The starting design is a 112-residue nanobody modelled against a flavin reductase from Actinomycetes. It lies across a patch of strands and neighbouring loops, touching the target with its three CDR loops and part of its framework.

Target sequence: MSAGERDLAGVRADTFRSALRRHASGVVIVTGGAPDAPVGFTATSFTSVSLEPPLVSFCVRTGSASWAGLRRHRHFGINILAAGQEDLAHRFAQRGAARFATPTEWHRGDLGLPFLAGDIARLTCRRRQVRRLGDHLHVVGLVVGTELGGDDSPLVRHMGRFHGLAAQPHSAAGVD

Starting nanobody: EVQLVESGGGLVQAGGSLRLSCVASGIILGLSINAWYRQPPGNERDWVATILEDELFYADSVKGRFTVSRDNAKNTLYLQMNSLEPEDTATYYCWDNRNKIWGQGTLVTVSS

The predicted pose of the binder on its target:
């Protein structure tokens, strides 16, 4: 038996959630699956990981049915949502929804992946790595294709609600 | 100079075959997505086929009839088109996603 040390538990879940709601997140929908059985789900954990190689990531709950539909395939799509696509984000977050049925507008992309209409950017990804981190899986993808959509402002999640960008931008030159 | 040049288009009767070629200069094919697209007269550009490494992907409308391939030594992308139908009439374009470069296109006309 190890003596004298205790594992840190960290903050309580409610405290953690309260703090994280203050962090604004872009909204994406992850898409993929078999050609005759497309799947997709809303994610707010999407981020850029690396420039060279071009890596992105997202997290998904362990035991997710949506992940079960993706995990058997080497490739997945990322749909970066525009402001005004709140209903689409909700539809792809609802359990049991017929996500790819009317009125959802979608098409097949480069690898035959399902992509949603009206987004501001699309990424075609090859799954690179999957790791369990607590109660989630961390999924890393290599970006093998990109397509830009419209110039609309992004859909943002903040304080449990969806937003677009409100004010005129300030220059970010020199911040990189 | 960086370019993609398609060739092999032409007039063919329904049921016939054509092989399209796309020769790349100034870039290397096969480092990411390479694909064929087509633009039917008066319509938008549609995805046809993709090669990524050794994996091949096809639009439903061409599965079983078209075959995409790449010859790395010749830096050339191919599209073998069999059992051609009048609905296959289009300008065919080569695409390199890594460098965001389109070819100039080659016209395929399928007569009934």
């Amino acid at each position: 038996m190890s003596a004298g040390e205790r594992d840190l538990a960290g903050v309580r879940a409610d405290t953690f959630r309260s703090a994280l709601r203050r962090h604004a997140s872009g909204v994406v929908i992850v898409t993929g699956g078999a050609p005759d059985a497309p799947v997709g789900f809303t994610a707010t954990s999407f981020t850029s990981v690396s420039l060279e190689p071009p890596l992105v990531s997202f997290c998904v709950r362990t035991g997710s049915a949506s992940w079960a539909g993706l995990r058997r395939h080497r490739h997945f799509g990322i749909n970066i949502l525009a402001a005004g696509q709140e209903d689409l984000a909700h539809r792809f977050a609802q359990r049991g929804a017929a996500r790819f049925a009317t009125p959802t507008e979608w098409h097949r992309g480069d690898l035959g992946l399902p992509f949603l209409a009206g987004d501001i950017a699309r990424l075609t990804c090859r799954r690179r790595q999957v790791r369990r981190l607590g109660d989630h899986l961390h999924v890393v993808g290599l970006v093998v294709g990109t397509e830009l959509g419209g110039d609309d402002s992004p859909l943002v999640r903040h304080m449990g609600r969806f937003h677009g960008l409100a004010a005129q931008p300030h220059s970010a030159a020199g911040v990189d | 100079e960086v370019q993609l040049v398609e060739s092999g288009g032409g007039l063919v009767q329904a049921g016939g075959s054509l092989r399209l070629s796309c020769v790349a200069s100034g870039i290397i094919l096969g480092l990411s997505i390479n694909a064929w697209y087509r633009q039917p007269p008066g319509n938008e550009r549609d995805w046809v086929a993709t090669i990524l490494e050794d994996e091949l992907f096809y639009a439903d409308s061409v599965k079983g009839r078209f075959t995409v391939s790449r010859d790395n030594a010749k830096n050339t992308l191919y599209l073998q088109m069999n059992s051609l139908e009048p609905e296959d009439t289009a300008t065919y374009y080569c695409w390199d996603n890594r460098n965001k470069i389109w070819g100039q296109g080659t016209l395929v006309t399928v007569s009934s």

Residues are numbered sequentially along each chain, without an antibody scheme. The binder's I33, W47, L52 and F57 cover a surface around the target's L111 and V144, while Y37 and N97 hydrogen-bond to the target's D110. The binder's E53 and E55 pair with target arginines, and S32, N97 and K100 bond to the backbone of the target strand running from V144 to T146.

Each mutant is compared with the parent sequence, meaning the best design so far. All structures and binding changes here are computed, and none has been measured.

The first mutation, N97H, replaces a CDR3 asparagine that hydrogen-bonds to the target's D110 and T146 backbone and rests against G145. N97H is a predicted loss for binding. The histidine cannot be placed reliably, so we can only infer that a rigid ring suits this spot less well than an amide.

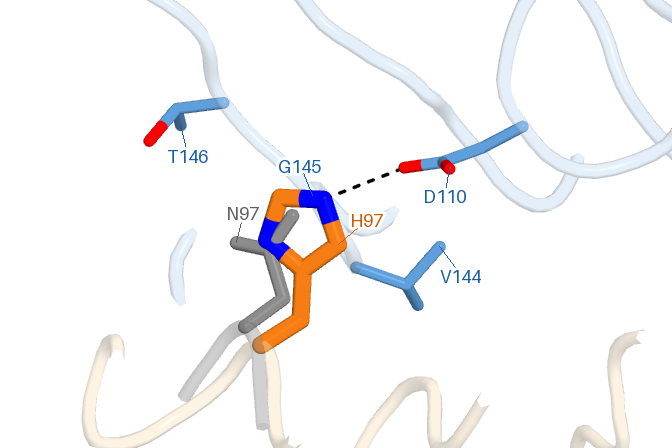
N97H beside the target's D110, V144, G145 and T146, with the old side chain in gray, the new one in orange and target residues in blue. The close-ups each come from a single predicted structure, whose polar contacts are dashed; only those that persist from model to model count as bonds in the text.

N97Q lengthens the same asparagine, which bridges the target's D110 and T146, by one carbon. The modelled grip of this mutant neither tightens nor loosens, and the parent sequence stays. Glutamine keeps the contacts with G145 and the T146 backbone but lets go of D110, which suggests that this particular bond to D110 is dispensable.

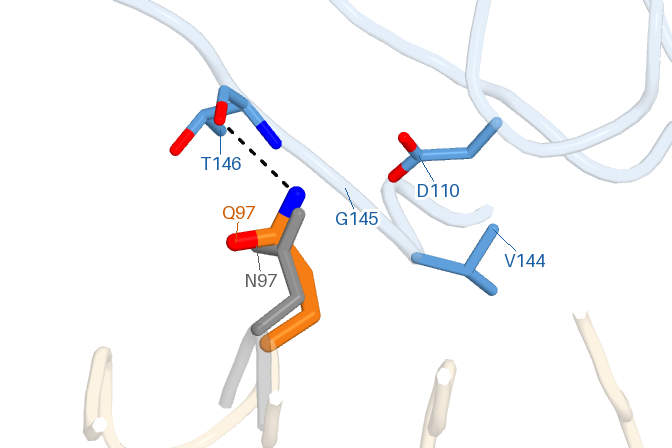
N97Q with the target's D110, V144, G145 and T146.

In CDR2, E55V puts valine in place of a glutamate that forms salt bridges with the target's R74 and R126. Here the prediction is that binding is sharply down. No dependable pose emerges, and the likely problem is that valine has no charge to offer the arginines.

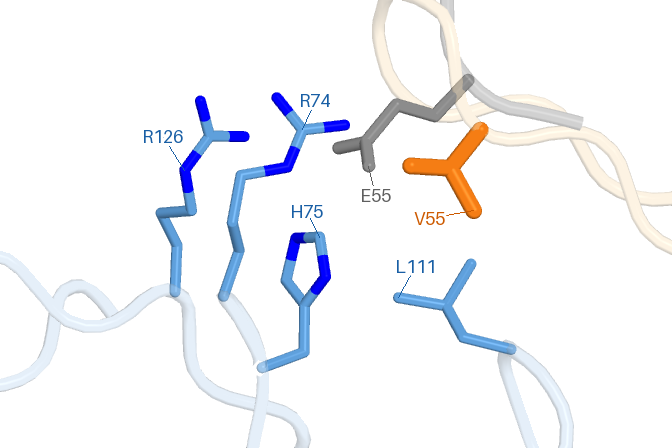
E55V with the target's R74, H75, L111 and R126.

I28G removes a CDR1 side chain that has no lasting contact with the target. Under I28G, predicted affinity goes up, and the mutation joins the parent sequence. Glycine makes no lasting contact either, but the binder's W47 now reaches the target's R108, and its T50 hydrogen-bonds to the backbone of the target's L111. A more flexible loop may let the rest of the binding face settle more closely.

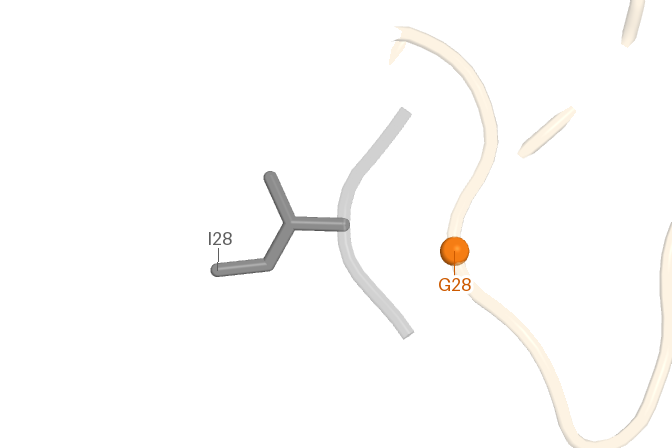
I28G, with no target residue near enough to be drawn.

Further along CDR1, S32K swaps a serine that hydrogen-bonds to the target's V144 backbone for lysine. If S32K is introduced, binding is expected to weaken greatly. The mutant's placement is uncertain, but a long, charged side chain may simply not fit so close to the target strand.

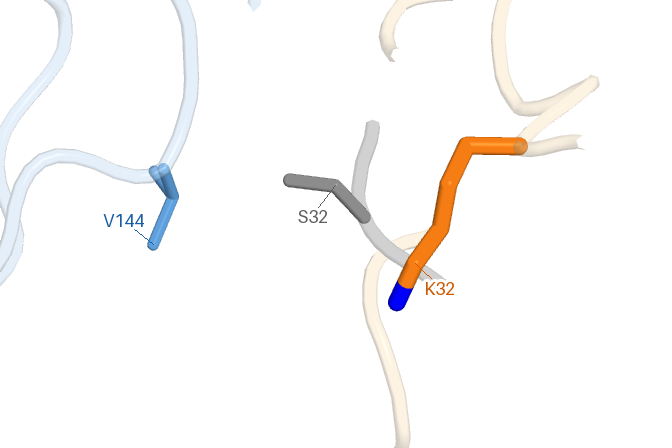
S32K laid onto the parent's pose, beside the target's V144.

I33L changes the branching of an isoleucine nestled among the target's D110, L111, T124 and V144. The mutation is a computed loss for binding. Leucine still touches D110 and V144 but gives up L111 and T124. Added contacts from the binder's L52 to V144 and its F57 to the target's H75 do not make up the difference. The site seems to care about shape as well as hydrophobicity.

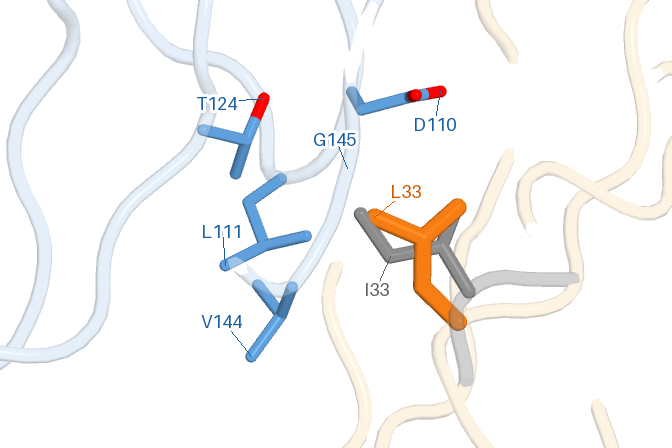
I33L among the target's D110, L111, T124, V144 and G145.

E55L returns to the glutamate paired with the target's R74 and R126, this time with leucine. The mutant's predicted grip loosens a great deal, and it has no trustworthy pose. Leucine and valine differ in size and shape yet fare alike, which points to the missing negative charge.

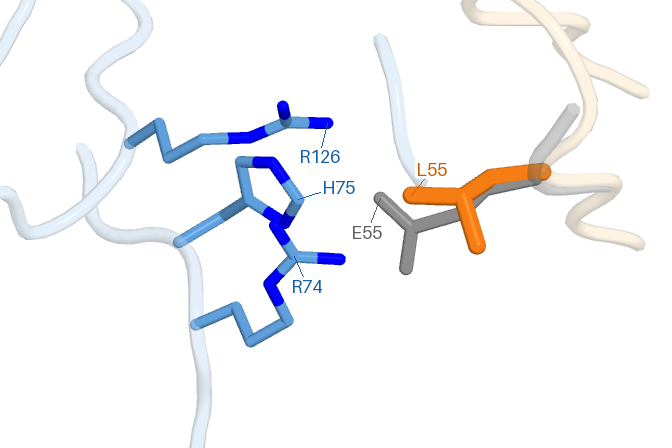
E55L laid onto the parent's pose, with the target's R74, H75 and R126.

T50D puts aspartate where a CDR2 threonine touches the target's L111 and hydrogen-bonds to its backbone. The computed call for T50D is that binding is far down. Its contacts cannot be read with confidence, but a negative charge is probably costly next to a leucine and the target's own acidic D110.

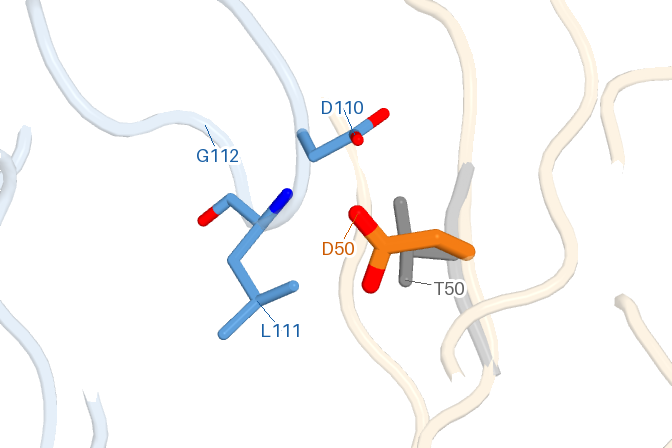
T50D laid onto the parent's pose, with the target's D110, L111 and G112.

The binder's F57 also leans on the target's L111, and F57M trades its ring for a flexible chain. Under F57M, modelled affinity drops steeply, and no convincing pose is found. Methionine is hydrophobic too, so the flat, rigid face of phenylalanine may be what counts.

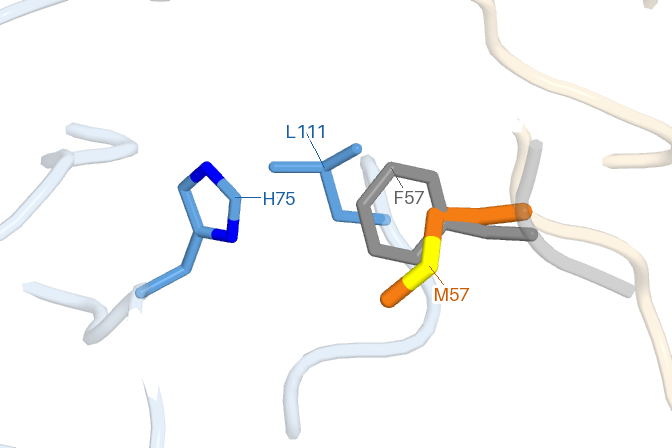
F57M with the target's H75 and L111.

I33S puts a small polar residue in place of the isoleucine that contacts the target's D110, L111, T124 and V144. With this mutation in the binder, binding is predicted to weaken severely. Serine only grazes D110, L111 and V144. The binder's W47 and T50 pick up contacts with D110, but Y37 loses its hydrogen bonds to that residue and T50 releases the L111 backbone. Isoleucine's bulk apparently helps hold the surrounding polar network in place.

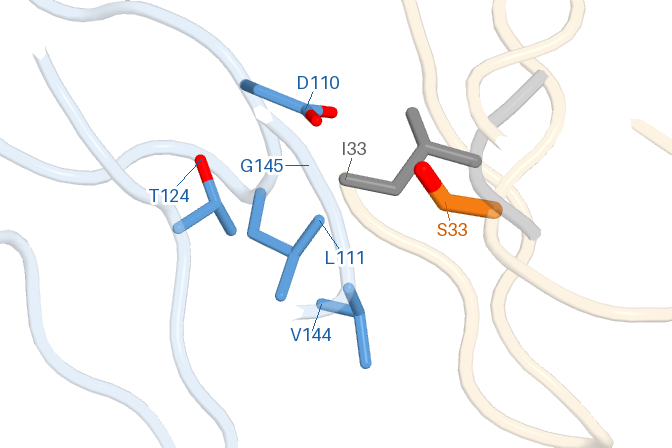
I33S among the target's D110, L111, T124, V144 and G145.

F57Y adds a hydroxyl to the ring resting on the target's L111. This is a predicted loss for binding. Tyrosine keeps the contact, and the binder's L52 now touches L111 as well, so the contacts do not explain the result. One possibility is that the hydroxyl sheds water without finding a partner.

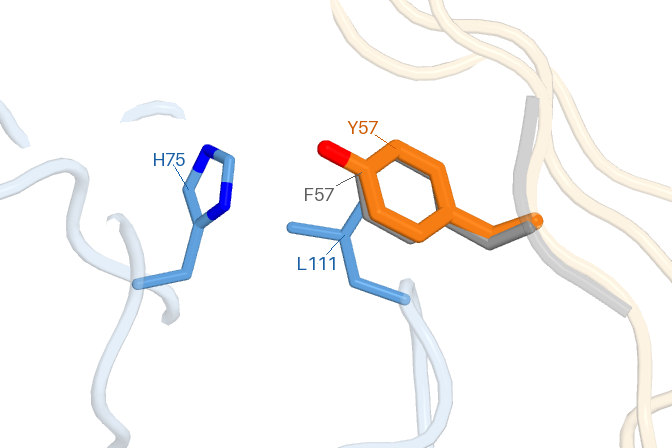
F57Y with the target's H75 and L111.

T50I keeps threonine's branched shape but removes the hydroxyl from a residue that touches the target's L111 and bonds to its backbone. The computed grip of the T50I mutant loosens drastically, with no reliable pose. Taken with T50D, this suggests that the position needs a small, uncharged side chain able to donate a hydrogen bond.

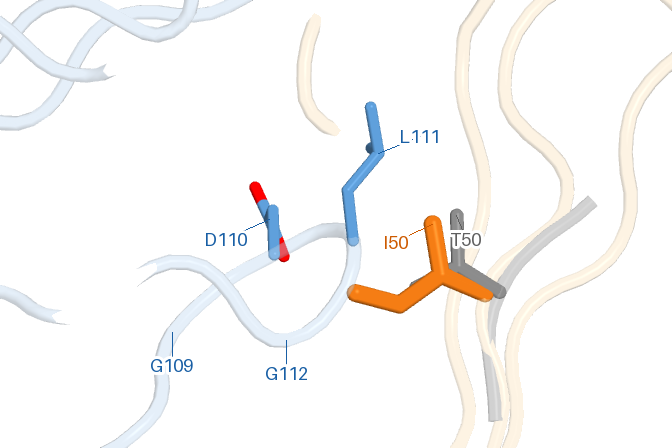
T50I laid onto the parent's pose, with the target's G109, D110, L111 and G112.

In CDR3, W95F replaces a tryptophan that hydrogen-bonds to the target's D110 in the parent sequence. The prediction for W95F has binding down by a wide margin. The mutant's pose is unresolved, but phenylalanine lacks tryptophan's ring NH and is smaller, and either difference could be responsible.

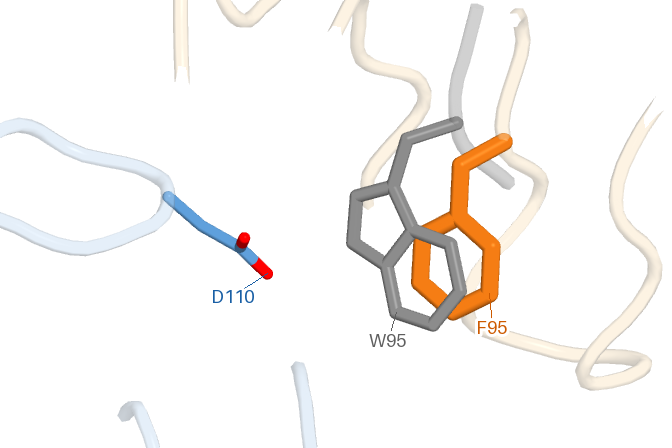
W95F beside the target's D110.

S32A removes the hydroxyl from the serine that bonds to the target's V144 backbone. Under S32A, predicted affinity goes up greatly, and the parent sequence now carries I28G and S32A. Alanine has no persistent contact with the target, so the contacts offer no explanation. Perhaps serine's bond did not repay the cost of stripping water from its hydroxyl, and alanine avoids that cost without the bulk of lysine.

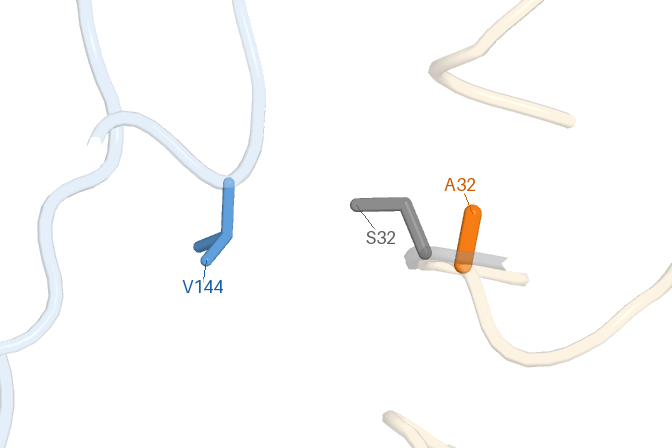
S32A beside the target's V144.

F57I replaces the ring lying against the target's L111 with a branched aliphatic side chain. If F57I is introduced, binding is expected to become much weaker. Like methionine, isoleucine yields no credible pose. Tyrosine's milder loss fits the idea that this position needs an aromatic ring, preferably a plain one.

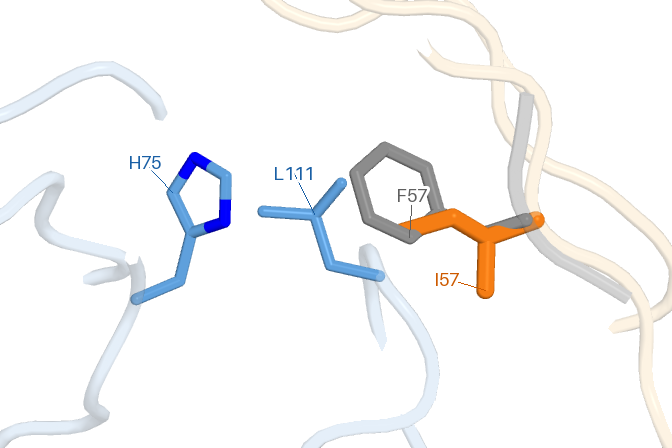
F57I with the target's H75 and L111.

K100R changes a CDR3 lysine that lies against the target's T146 and hydrogen-bonds to its side chain and backbone. K100R is a predicted gain for binding and is carried into the parent sequence. Arginine keeps a hydrogen bond to T146, gives up the one to its backbone and settles against the target's L148. Its longer reach and broad, flat tip probably suit this stretch of strand, with the charge unchanged.

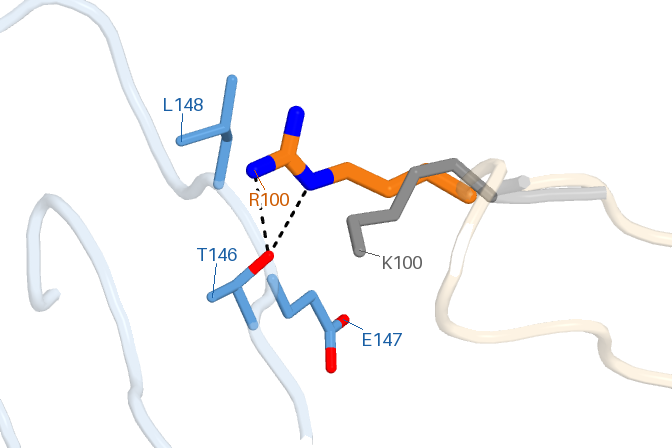
K100R with the target's T146, E147 and L148.

I33N puts an amide of similar size where isoleucine meets the target's D110, L111, T124 and V144. The modelled grip of this mutant loosens greatly. Asparagine hydrogen-bonds to D110 and the V144 backbone, but the hydrophobic packing is gone. The binder's Y37 moves from the target's D110 to E147, its W47 trades R108 for D110, and its T50 also bonds to D110. As with serine, new polar contacts seem a poor substitute for a snug nonpolar fit.

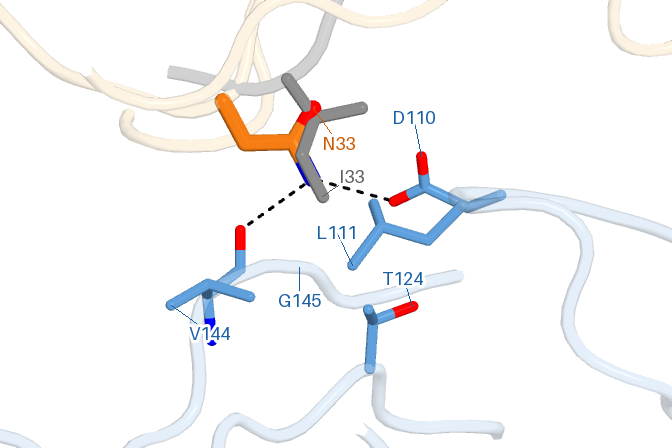
I33N among the target's D110, L111, T124, V144 and G145.

The best design overall carries I28G, S32A and K100R. It is predicted to bind far better than the starting nanobody, and its interface is modelled with confidence.

Final nanobody: EVQLVESGGGLVQAGGSLRLSCVASGIGLGLAINAWYRQPPGNERDWVATILEDELFYADSVKGRFTVSRDNAKNTLYLQMNSLEPEDTATYYCWDNRNRIWGQGTLVTVSS

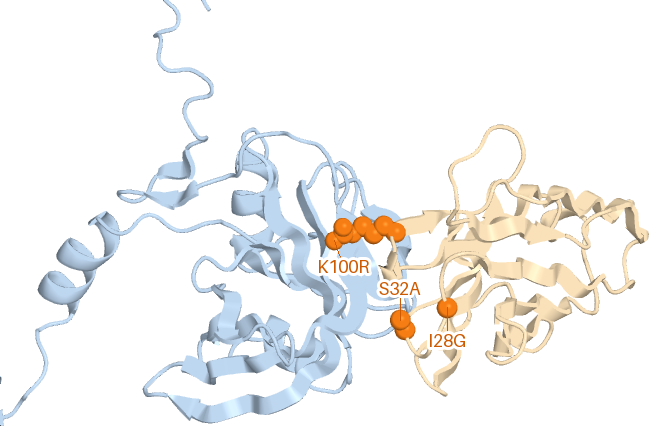
The whole final complex, with the target in pale blue, the binder in pale orange and the side chains that differ from the start as orange spheres.

Against this target, the predictions favor a closely fitted hydrophobic center over L111 and V144. On the binder, that means isoleucine at 33 and phenylalanine at 57, accompanied by W47 and L52, which were never mutated. Around that center they favor specific polar partners: the binder's T50 for the L111 backbone, W95 alongside the untested Y37 for D110, and E55 for the target's R74 and R126, with the untested E53 also pairing with R126. Binder position 97 accepts either asparagine or glutamine.

The predicted gains lie outside that center, with glycine at binder position 28, a small nonpolar residue at 32, and an arginine at 100 that reaches the target's L148. The predictions argue against polar or reshaped side chains at 33, losing or hydroxylating the ring at 57, and hydrophobic replacements at 55. They also disfavor an acid or a larger nonpolar residue at 50, lysine at 32, phenylalanine at 95 and histidine at 97.